# A nanobody against an ArsR family regulator

A proline on an exposed loop is the landmark of this site, offering a small nonpolar ring among charged and polar neighbours. It belongs to the target, an ArsR family transcriptional regulator from the Bacteroidota/Chlorobiota group. All structures and outcomes here come from computer prediction rather than measurement, and real binding may differ.

Target sequence: MNLRIATEIGKCLSNKIRFQILEWLKEPEKHFPPHETLKHFNDGVCVTYIQEKTGLSQSTISTYLTNMEKCGLLISTRHGKWSYLKRNEATIKAFTEYLT

Starting nanobody: QVQLVESGGGLVQAGGSLRLSCAASGSTFSSYSMGWYRQAPGKQRDFLAVIYRDGSTYYADSVKGRFTISRDNAKNTAYLQMNSLKVEDTAVYYCAAWNPSRPPTFYWGQGTQVTVSS

Structure prediction before any mutation:
Amino acid sequence: MNLRIATEIGKCLSNKIRFQILEWLKEPEKHFPPHETLKHFNDGVCVTYIQEKTGLSQSTISTYLTNMEKCGLLISTRHGKWSYLKRNEATIKAFTEYLT
Amino acid sequence: QVQLVESGGGLVQAGGSLRLSCAASGSTFSSYSMGWYRQAPGKQRDFLAVIYRDGSTYYADSVKGRFTISRDNAKNTAYLQMNSLKVEDTAVYYCAAWNPSRPPTFYWGQGTQVTVSS
């Protein structure tokens, strides 16, 4: 973790909805069903379920999730036609340690 | 393409029971997973239960053991049986449908009010 990477994470988290997505993904079982094919949350939550919960346009939420993945806050896994997102706990821990 | 209409909401005393129905039209019902969600005033919409196309179910911890989701493909209807209702269950209840083979579209009903009085 360095100043440049920490700054990009800070920019990503300056948006309420992007921050809210991280909060929901802390306890996905409270907020989302697991996808039918997986029936668990080991690889996170289906992107479509996150999009529906935000109520934002598909283009807006797609940009948000891409930015969060590129800055290292989210990990994406693909199964067939579906993408799944979970928290990158290592990045989140490194960011909080950098600040303290 | 699917249209959903919830019914069966109303006022009920704590400890009581209520059965919600979600009637689907406009598309092949058996192709959809069906879910129930609720939203209390000032709160986020919360997932409650899903019944998948194969009949398997999944429940949020807050309702497990009290609520039962079921479906009747012949009637194009999903159900939510709610038992041992608490004041905290007061919300607008929404039915949802999605086709796991055709992402990313969710269909939502208009909601039905459930009010649990002490």

Numbering runs sequentially along each chain rather than by an antibody scheme, and every mutation is in the nanobody.

That proline, target Pro33, initially lay against the nanobody's Phe47, Val50 and Trp98. CDR1 and CDR2 met Glu36 and Lys39 further along the target loop, while CDR3 reached the target helix bearing Thr48, Tyr49 and Glu52. The starting nanobody served as the current lead until a design surpassed it.

## CDR2 and the target loop

The first design changed Tyr52 to Arg and Ser56 to Arg, both in CDR2, and predicted affinity fell. Tyr52 had hydrogen-bonded to the backbone of target Pro34 and rested against Glu36 and Lys39, while Ser56 had hydrogen-bonded to that lysine. The mutant could not be placed reliably, perhaps because two new positive charges sat poorly beside it.

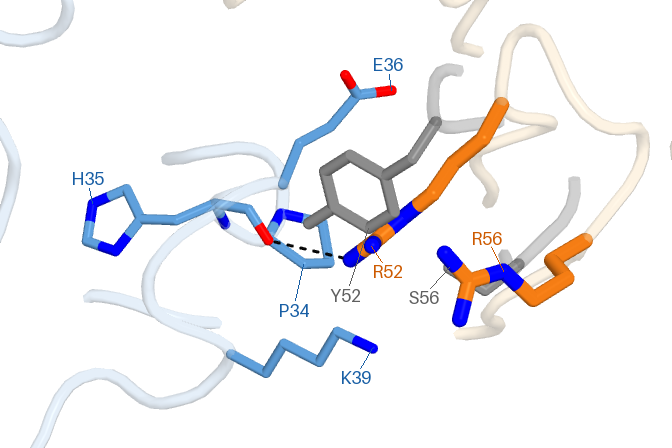
Tyr52 to Arg and Ser56 to Arg near target Pro34, Glu36 and Lys39, with old side chains gray, new ones orange and the target blue. Dashes in these pictures mark polar contacts in a single prediction; a bond that most other predictions lack is treated as absent in the text.

Next came Tyr52 to Ala, with Ser101 to Ile and Pro104 to Val in CDR3. Predicted affinity decreased, and no dependable binding arrangement emerged. Alanine lacks tyrosine's ring and hydroxyl, but the other changes could also have mattered: Pro104 had leaned on target Thr48, and Ser101 had grazed target Lys81.

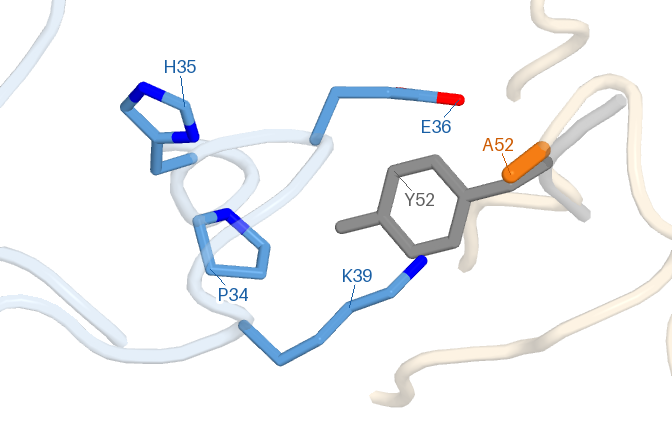
Tyr52 to Ala beside target Pro34, Glu36 and Lys39.

Changing Asp54 to Ser in CDR2 and Ser101 to Asp also lowered predicted affinity. Serine could not reproduce Asp54's salt bridge with target Lys39. With the complex now uncertain, the effect of the new charge at 101 was unknown.

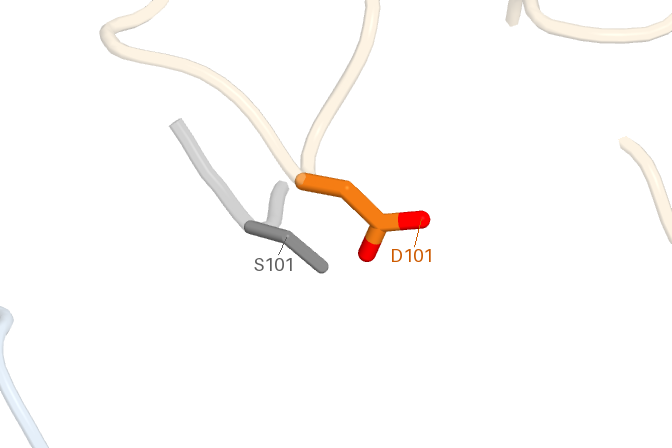
Ser101 to Asp, with no target residue close enough to draw.

Predicted affinity fell with Tyr52 to Asp and Asp54 to Ile, and the docking was again unreliable. The pair removed both the ring and the salt bridge beside target Lys39, and may have brought a negative charge too near target Glu36.

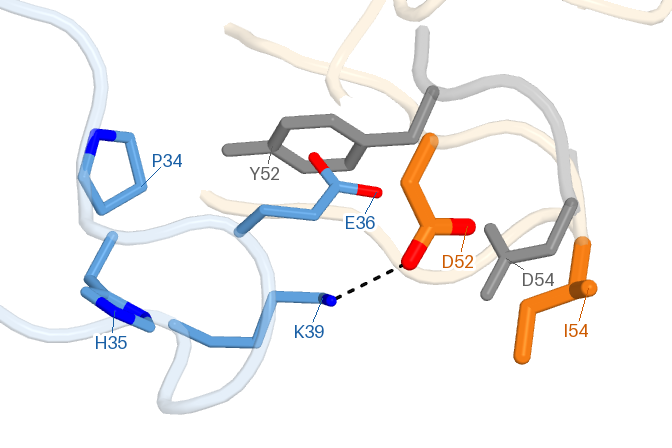
Tyr52 to Asp and Asp54 to Ile near target Pro34, Glu36 and Lys39.

Tyr58 to Met in CDR2, together with Trp98 to Leu in CDR3, decreased predicted affinity. Tyr58 had covered target Pro34 and Phe41; Trp98 had touched target Pro33 and Tyr49 and hydrogen-bonded to the latter. Flat aromatic rings stack well against proline, and losing two may explain why no clear complex formed in the model.

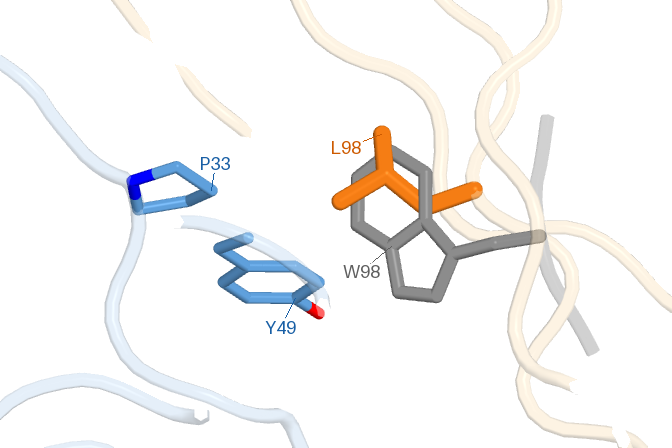
Trp98 to Leu beside target Pro33 and Tyr49.

With Tyr52 to Ser and, in CDR3, Pro103 to Asp, predicted affinity fell and placement was uncertain. Serine retains a hydroxyl but probably could not reach the target backbone as tyrosine had. Pro103 had only brushed target Trp82, though it may have helped shape CDR3.

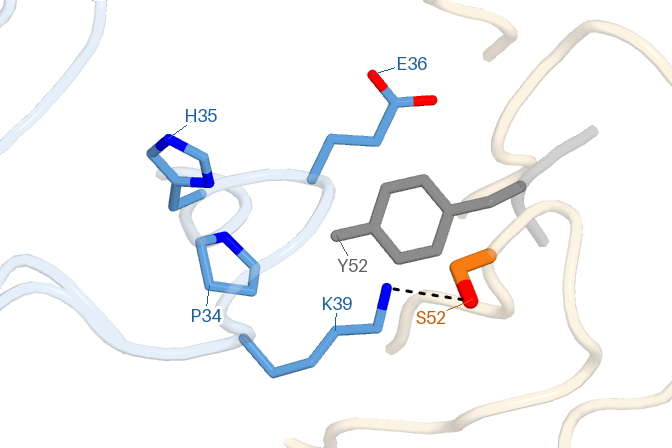
Tyr52 to Ser near target Pro34, Glu36 and Lys39.

Tyr52 to Val and Arg53 to Tyr together reduced predicted affinity, leaving no trustworthy model of the complex. Moving the aromatic ring one position along CDR2 gave up both Tyr52's hydrogen bond and Arg53's salt bridge with target Glu36. The starting nanobody remained the current lead.

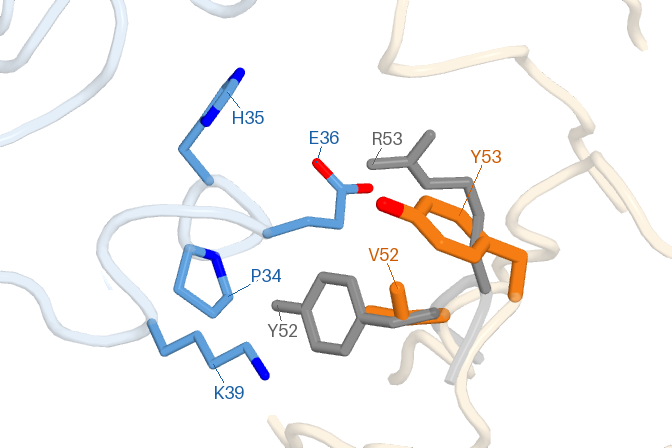
Tyr52 to Val and Arg53 to Tyr near target Pro34, Glu36 and Lys39.

## Around target Glu36 and Lys39

Ser33 to His in CDR1 and Ser56 to Tyr raised predicted affinity sharply. The serines had hydrogen-bonded to target Glu36 and Lys39 respectively; the new rings lay against those same residues, plausibly burying more of their carbon chains. In CDR3, Arg102 gained a hydrogen bond to the backbone of target Lys81, and Pro104 reached target Tyr49. Although Arg53 and Pro100 lost their contacts with target Glu36, this double mutant became the current lead.

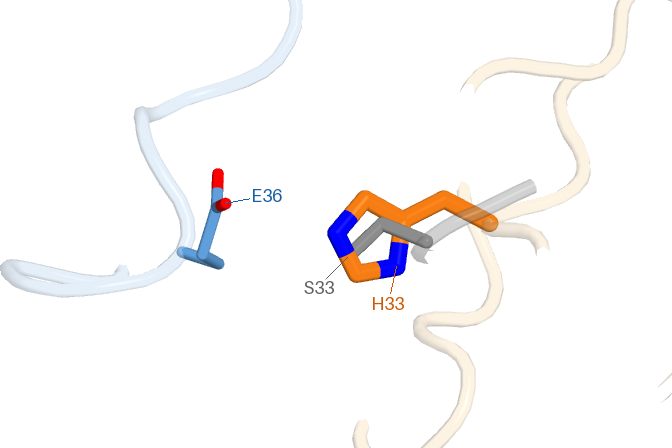
Ser33 to His beside target Glu36.

Predicted affinity decreased when His33 to Thr was combined with Pro104 to Leu. Threonine hydrogen-bonded to target Glu36 instead of resting against it, and leucine only skimmed the helix where proline had met target Thr48 and Tyr49. Arg53 recovered its salt bridge, but Asp54 came near the like-charged target Glu36, and Arg102 lost its hold on target Lys81 and Trp82.

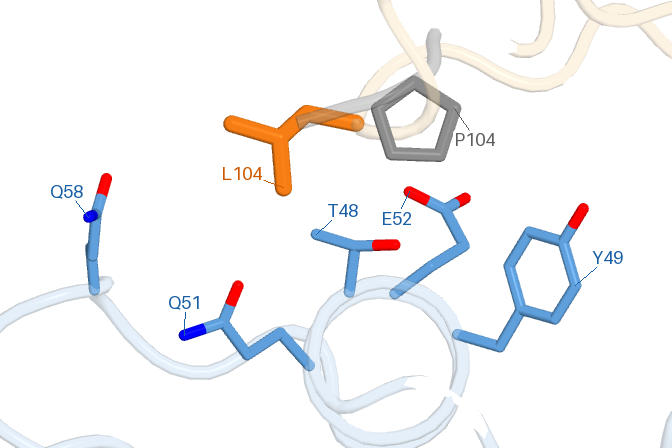
Pro104 to Leu near target Thr48, Tyr49, Gln51 and Glu52.

## CDR3, the target helix and the neighbouring loops

Arg102 to Lys and Phe106 to Pro, both in CDR3, caused a large fall in predicted affinity, with no reliable docking. Arg102 had bonded to the backbone of target Lys81 and lain against Thr48 and Trp82; Phe106 had covered target Tyr49 and Glu52. Lysine keeps the charge but lacks arginine's flat head, while proline removes the aromatic ring and constrains the backbone.

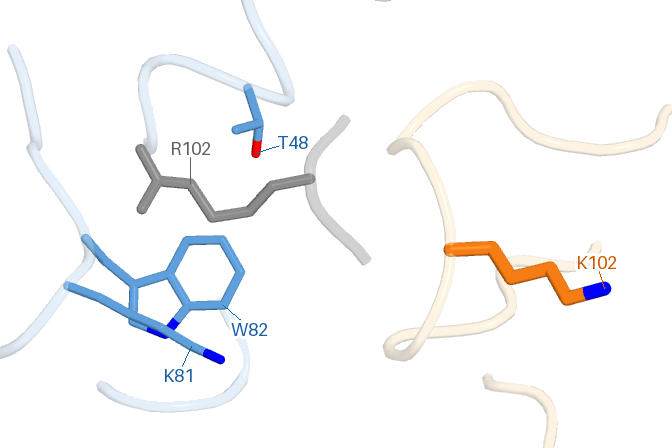
Arg102 to Lys near target Thr48, Lys81 and Trp82, with the variant laid onto the earlier design's pose.

Under Tyr52 to Leu and Pro104 to Thr, predicted affinity dropped steeply and the binding mode became uncertain. Leucine could not supply the hydrogen bond to target Pro34, and threonine may have loosened CDR3 where proline had met target Thr48 and Tyr49.

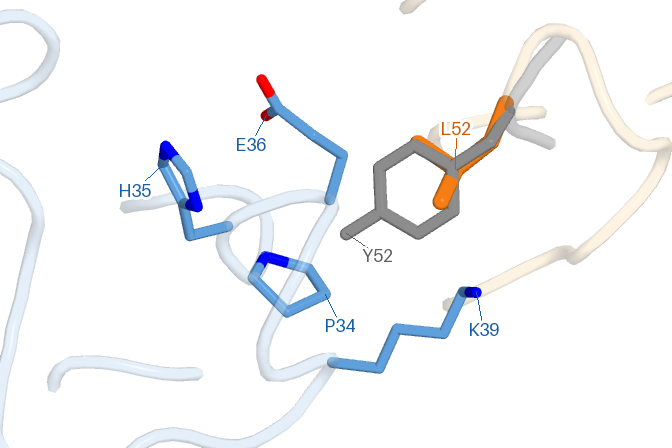
Tyr52 to Leu beside target Pro34, Glu36 and Lys39.

Two CDR1 mutations, Thr28 to Ser and Met34 to Ile, increased predicted affinity. Neither position touched the target consistently before or after, so contacts did not explain the gain. Both were carried forward into the current lead.

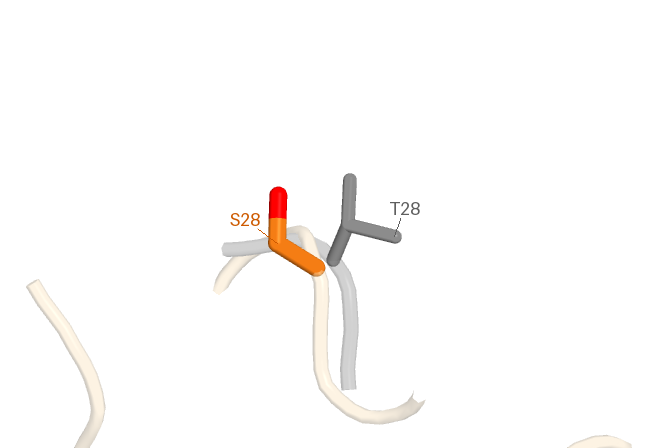
Thr28 to Ser, with no target residue close enough to draw.

Predicted affinity rose with Asn99 to Asp, Pro104 to His and Thr105 to Lys in CDR3. Pro104 had by then been touching target Thr48, Tyr49 and Glu52; histidine instead lay against target Gln51, while Pro103 settled onto target Thr48 and Trp82. Lys105 came just within reach of the oppositely charged target Glu52, framework Trp108 gained a hydrogen bond to that glutamate, and position 99 still made no lasting contact.

The rearrangement cost Asp54's salt bridge and Arg102's contacts with target Thr48 and Lys81. No single mutation could be credited, and all three entered the current lead.

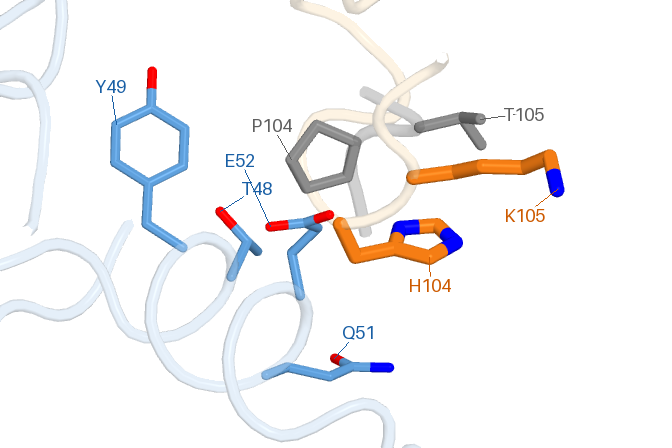
Pro104 to His and Thr105 to Lys near target Thr48, Tyr49, Gln51 and Glu52.

Trp98 to Pro with His104 to Pro lowered predicted affinity greatly and left the complex poorly defined. Histidine's contact with target Gln51 was given up, along with the large ring that had spanned target Pro33 and Tyr49. Proline at 104 had docked well earlier, making position 98 the likelier cause of the uncertain placement.

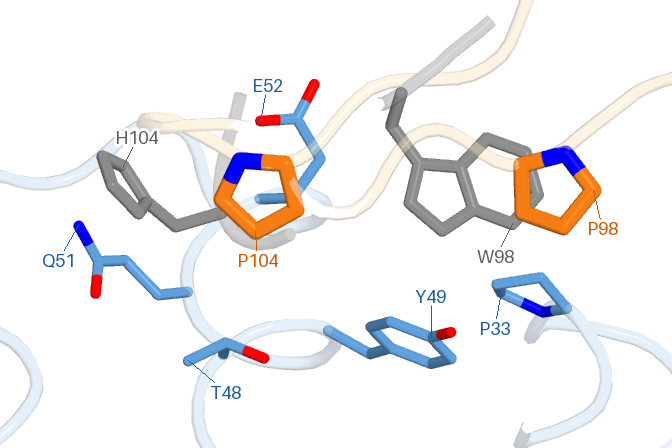
Trp98 to Pro and His104 to Pro near target Pro33, Thr48, Tyr49 and Gln51.

## Across the loop and helix

Combining Tyr52 to Ser with Phe106 to Tyr produced a steep decrease in predicted affinity, without a credible docked structure. Phe106, against target Tyr49 and Glu52, gained only a hydroxyl, whereas position 52 lost its whole ring beside the target loop. The larger change was the more plausible cause, though neither was tested alone.

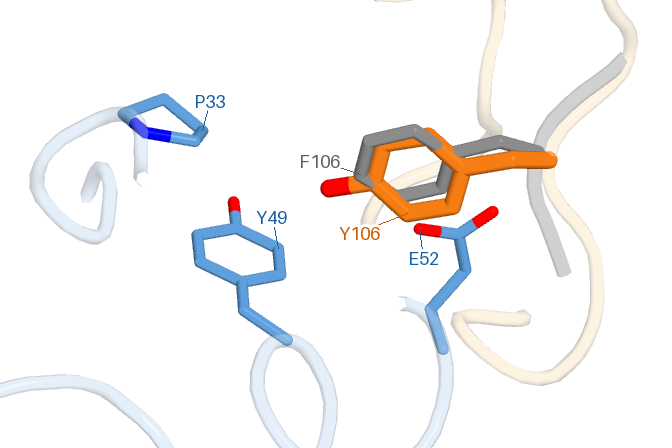
Phe106 to Tyr near target Pro33, Tyr49 and Glu52, with the variant laid onto the earlier design's pose.

Returning His33 to Ser and His104 to Pro made predicted affinity fall sharply. Serine kept the hydrogen bond that His33 now made to target Glu36, but lost the ring's packing. Pro104 touched target Thr48 rather than Gln51, and Pro103 left target Thr48 and Trp82. Arg53 and Asp54 both regained their salt bridges, suggesting that these exposed charge pairs were worth less than the lost packing.

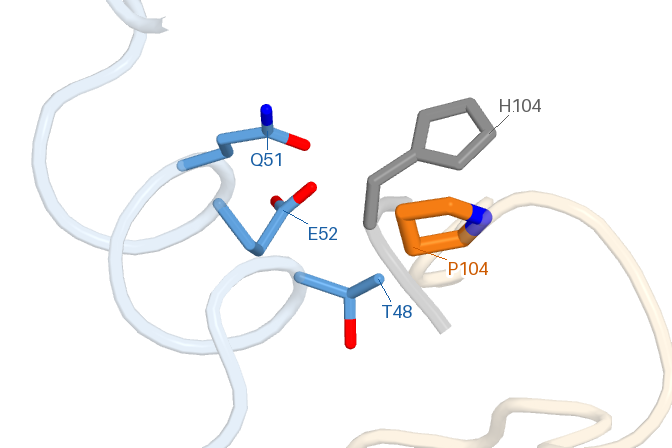
His104 to Pro near target Thr48, Gln51 and Glu52.

Predicted affinity fell a long way with Tyr52 to Leu, Pro100 to Asp and Phe106 to Tyr. Leucine still touched target Glu36 and Lys39 but lacked the hydrogen bond to Pro34. Where Pro100 had grazed target Glu36 and Trp82, aspartate pressed against the tryptophan and put its negative charge near the glutamate. Tyr106 kept target Glu52 but lost Tyr49. Hydrogen bonds from His33 and Phe47 also disappeared, and the return of both CDR2 salt bridges did not compensate.

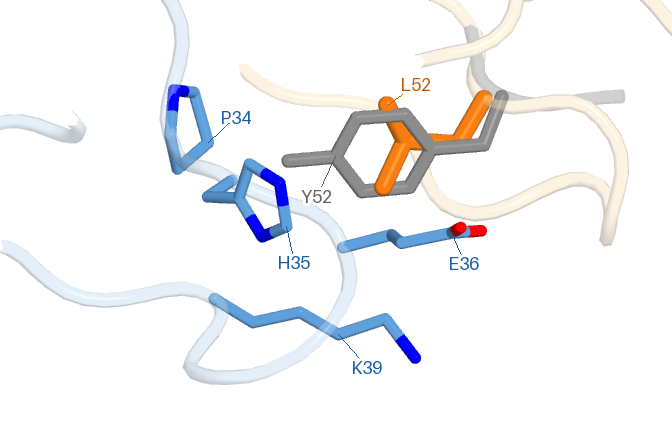
Tyr52 to Leu beside target Pro34, Glu36 and Lys39.

Tyr52 to Asp with Pro100 to Ser also decreased predicted affinity greatly, and the nanobody could not be positioned with confidence. Aspartate replaced the ring beside target Glu36 with a potentially repulsive charge, while serine may have made CDR3 more flexible.

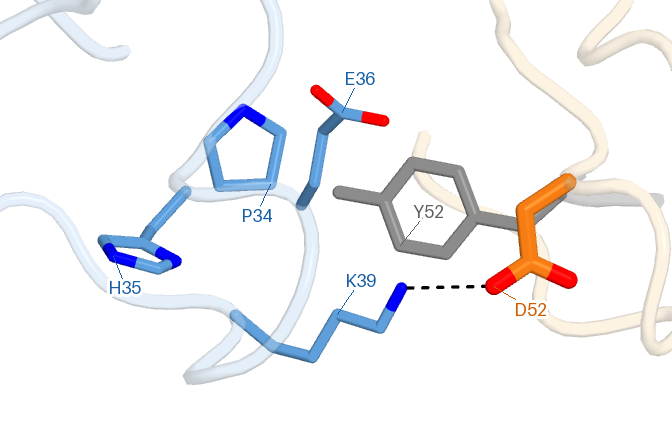
Tyr52 to Asp near target Pro34, Glu36 and Lys39.

## What this target wants from a binder

The best design carried Thr28 to Ser, Ser33 to His, Met34 to Ile, Ser56 to Tyr, Asn99 to Asp, Pro104 to His and Thr105 to Lys. Its predicted affinity was far above the starting nanobody's, and its interface was modelled with confidence.

Best sequence: QVQLVESGGGLVQAGGSLRLSCAASGSSFSSYHIGWYRQAPGKQRDFLAVIYRDGYTYYADSVKGRFTISRDNAKNTAYLQMNSLKVEDTAVYYCAAWDPSRPHKFYWGQGTQVTVSS

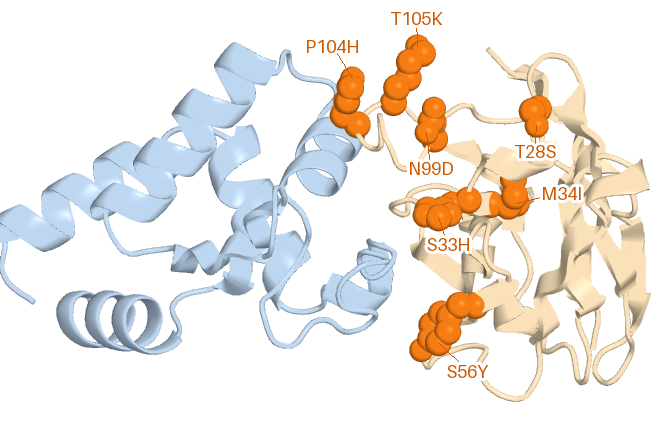
The whole final complex, with the target pale blue, the nanobody pale orange and side chains differing from the start as orange spheres.

The predictions favored covering the target loop with rings. The nanobody's Phe47, Val50, Tyr58 and Trp98 surrounded target Pro33 and Pro34, while His33 and Tyr56 lay against target Glu36 and Lys39. Tyr52 supplied both packing and a backbone hydrogen bond; every design replacing it had lower predicted affinity, although each carried other mutations too.

At the helix, the favored arrangement set Trp98, Pro103 and Phe106 against target Tyr49, with His104 on target Gln51. Framework Gln44 and Trp108 added hydrogen bonds to target Trp24 and Glu52 respectively.

The predictions argued against removing the aromatic rings at nanobody positions 52, 58, 98 and 106, adding negative charge near target Glu36, or pairing arginines beside target Lys39. They favored close packing by rings, many also able to hydrogen-bond, even at the cost of exposed salt bridges.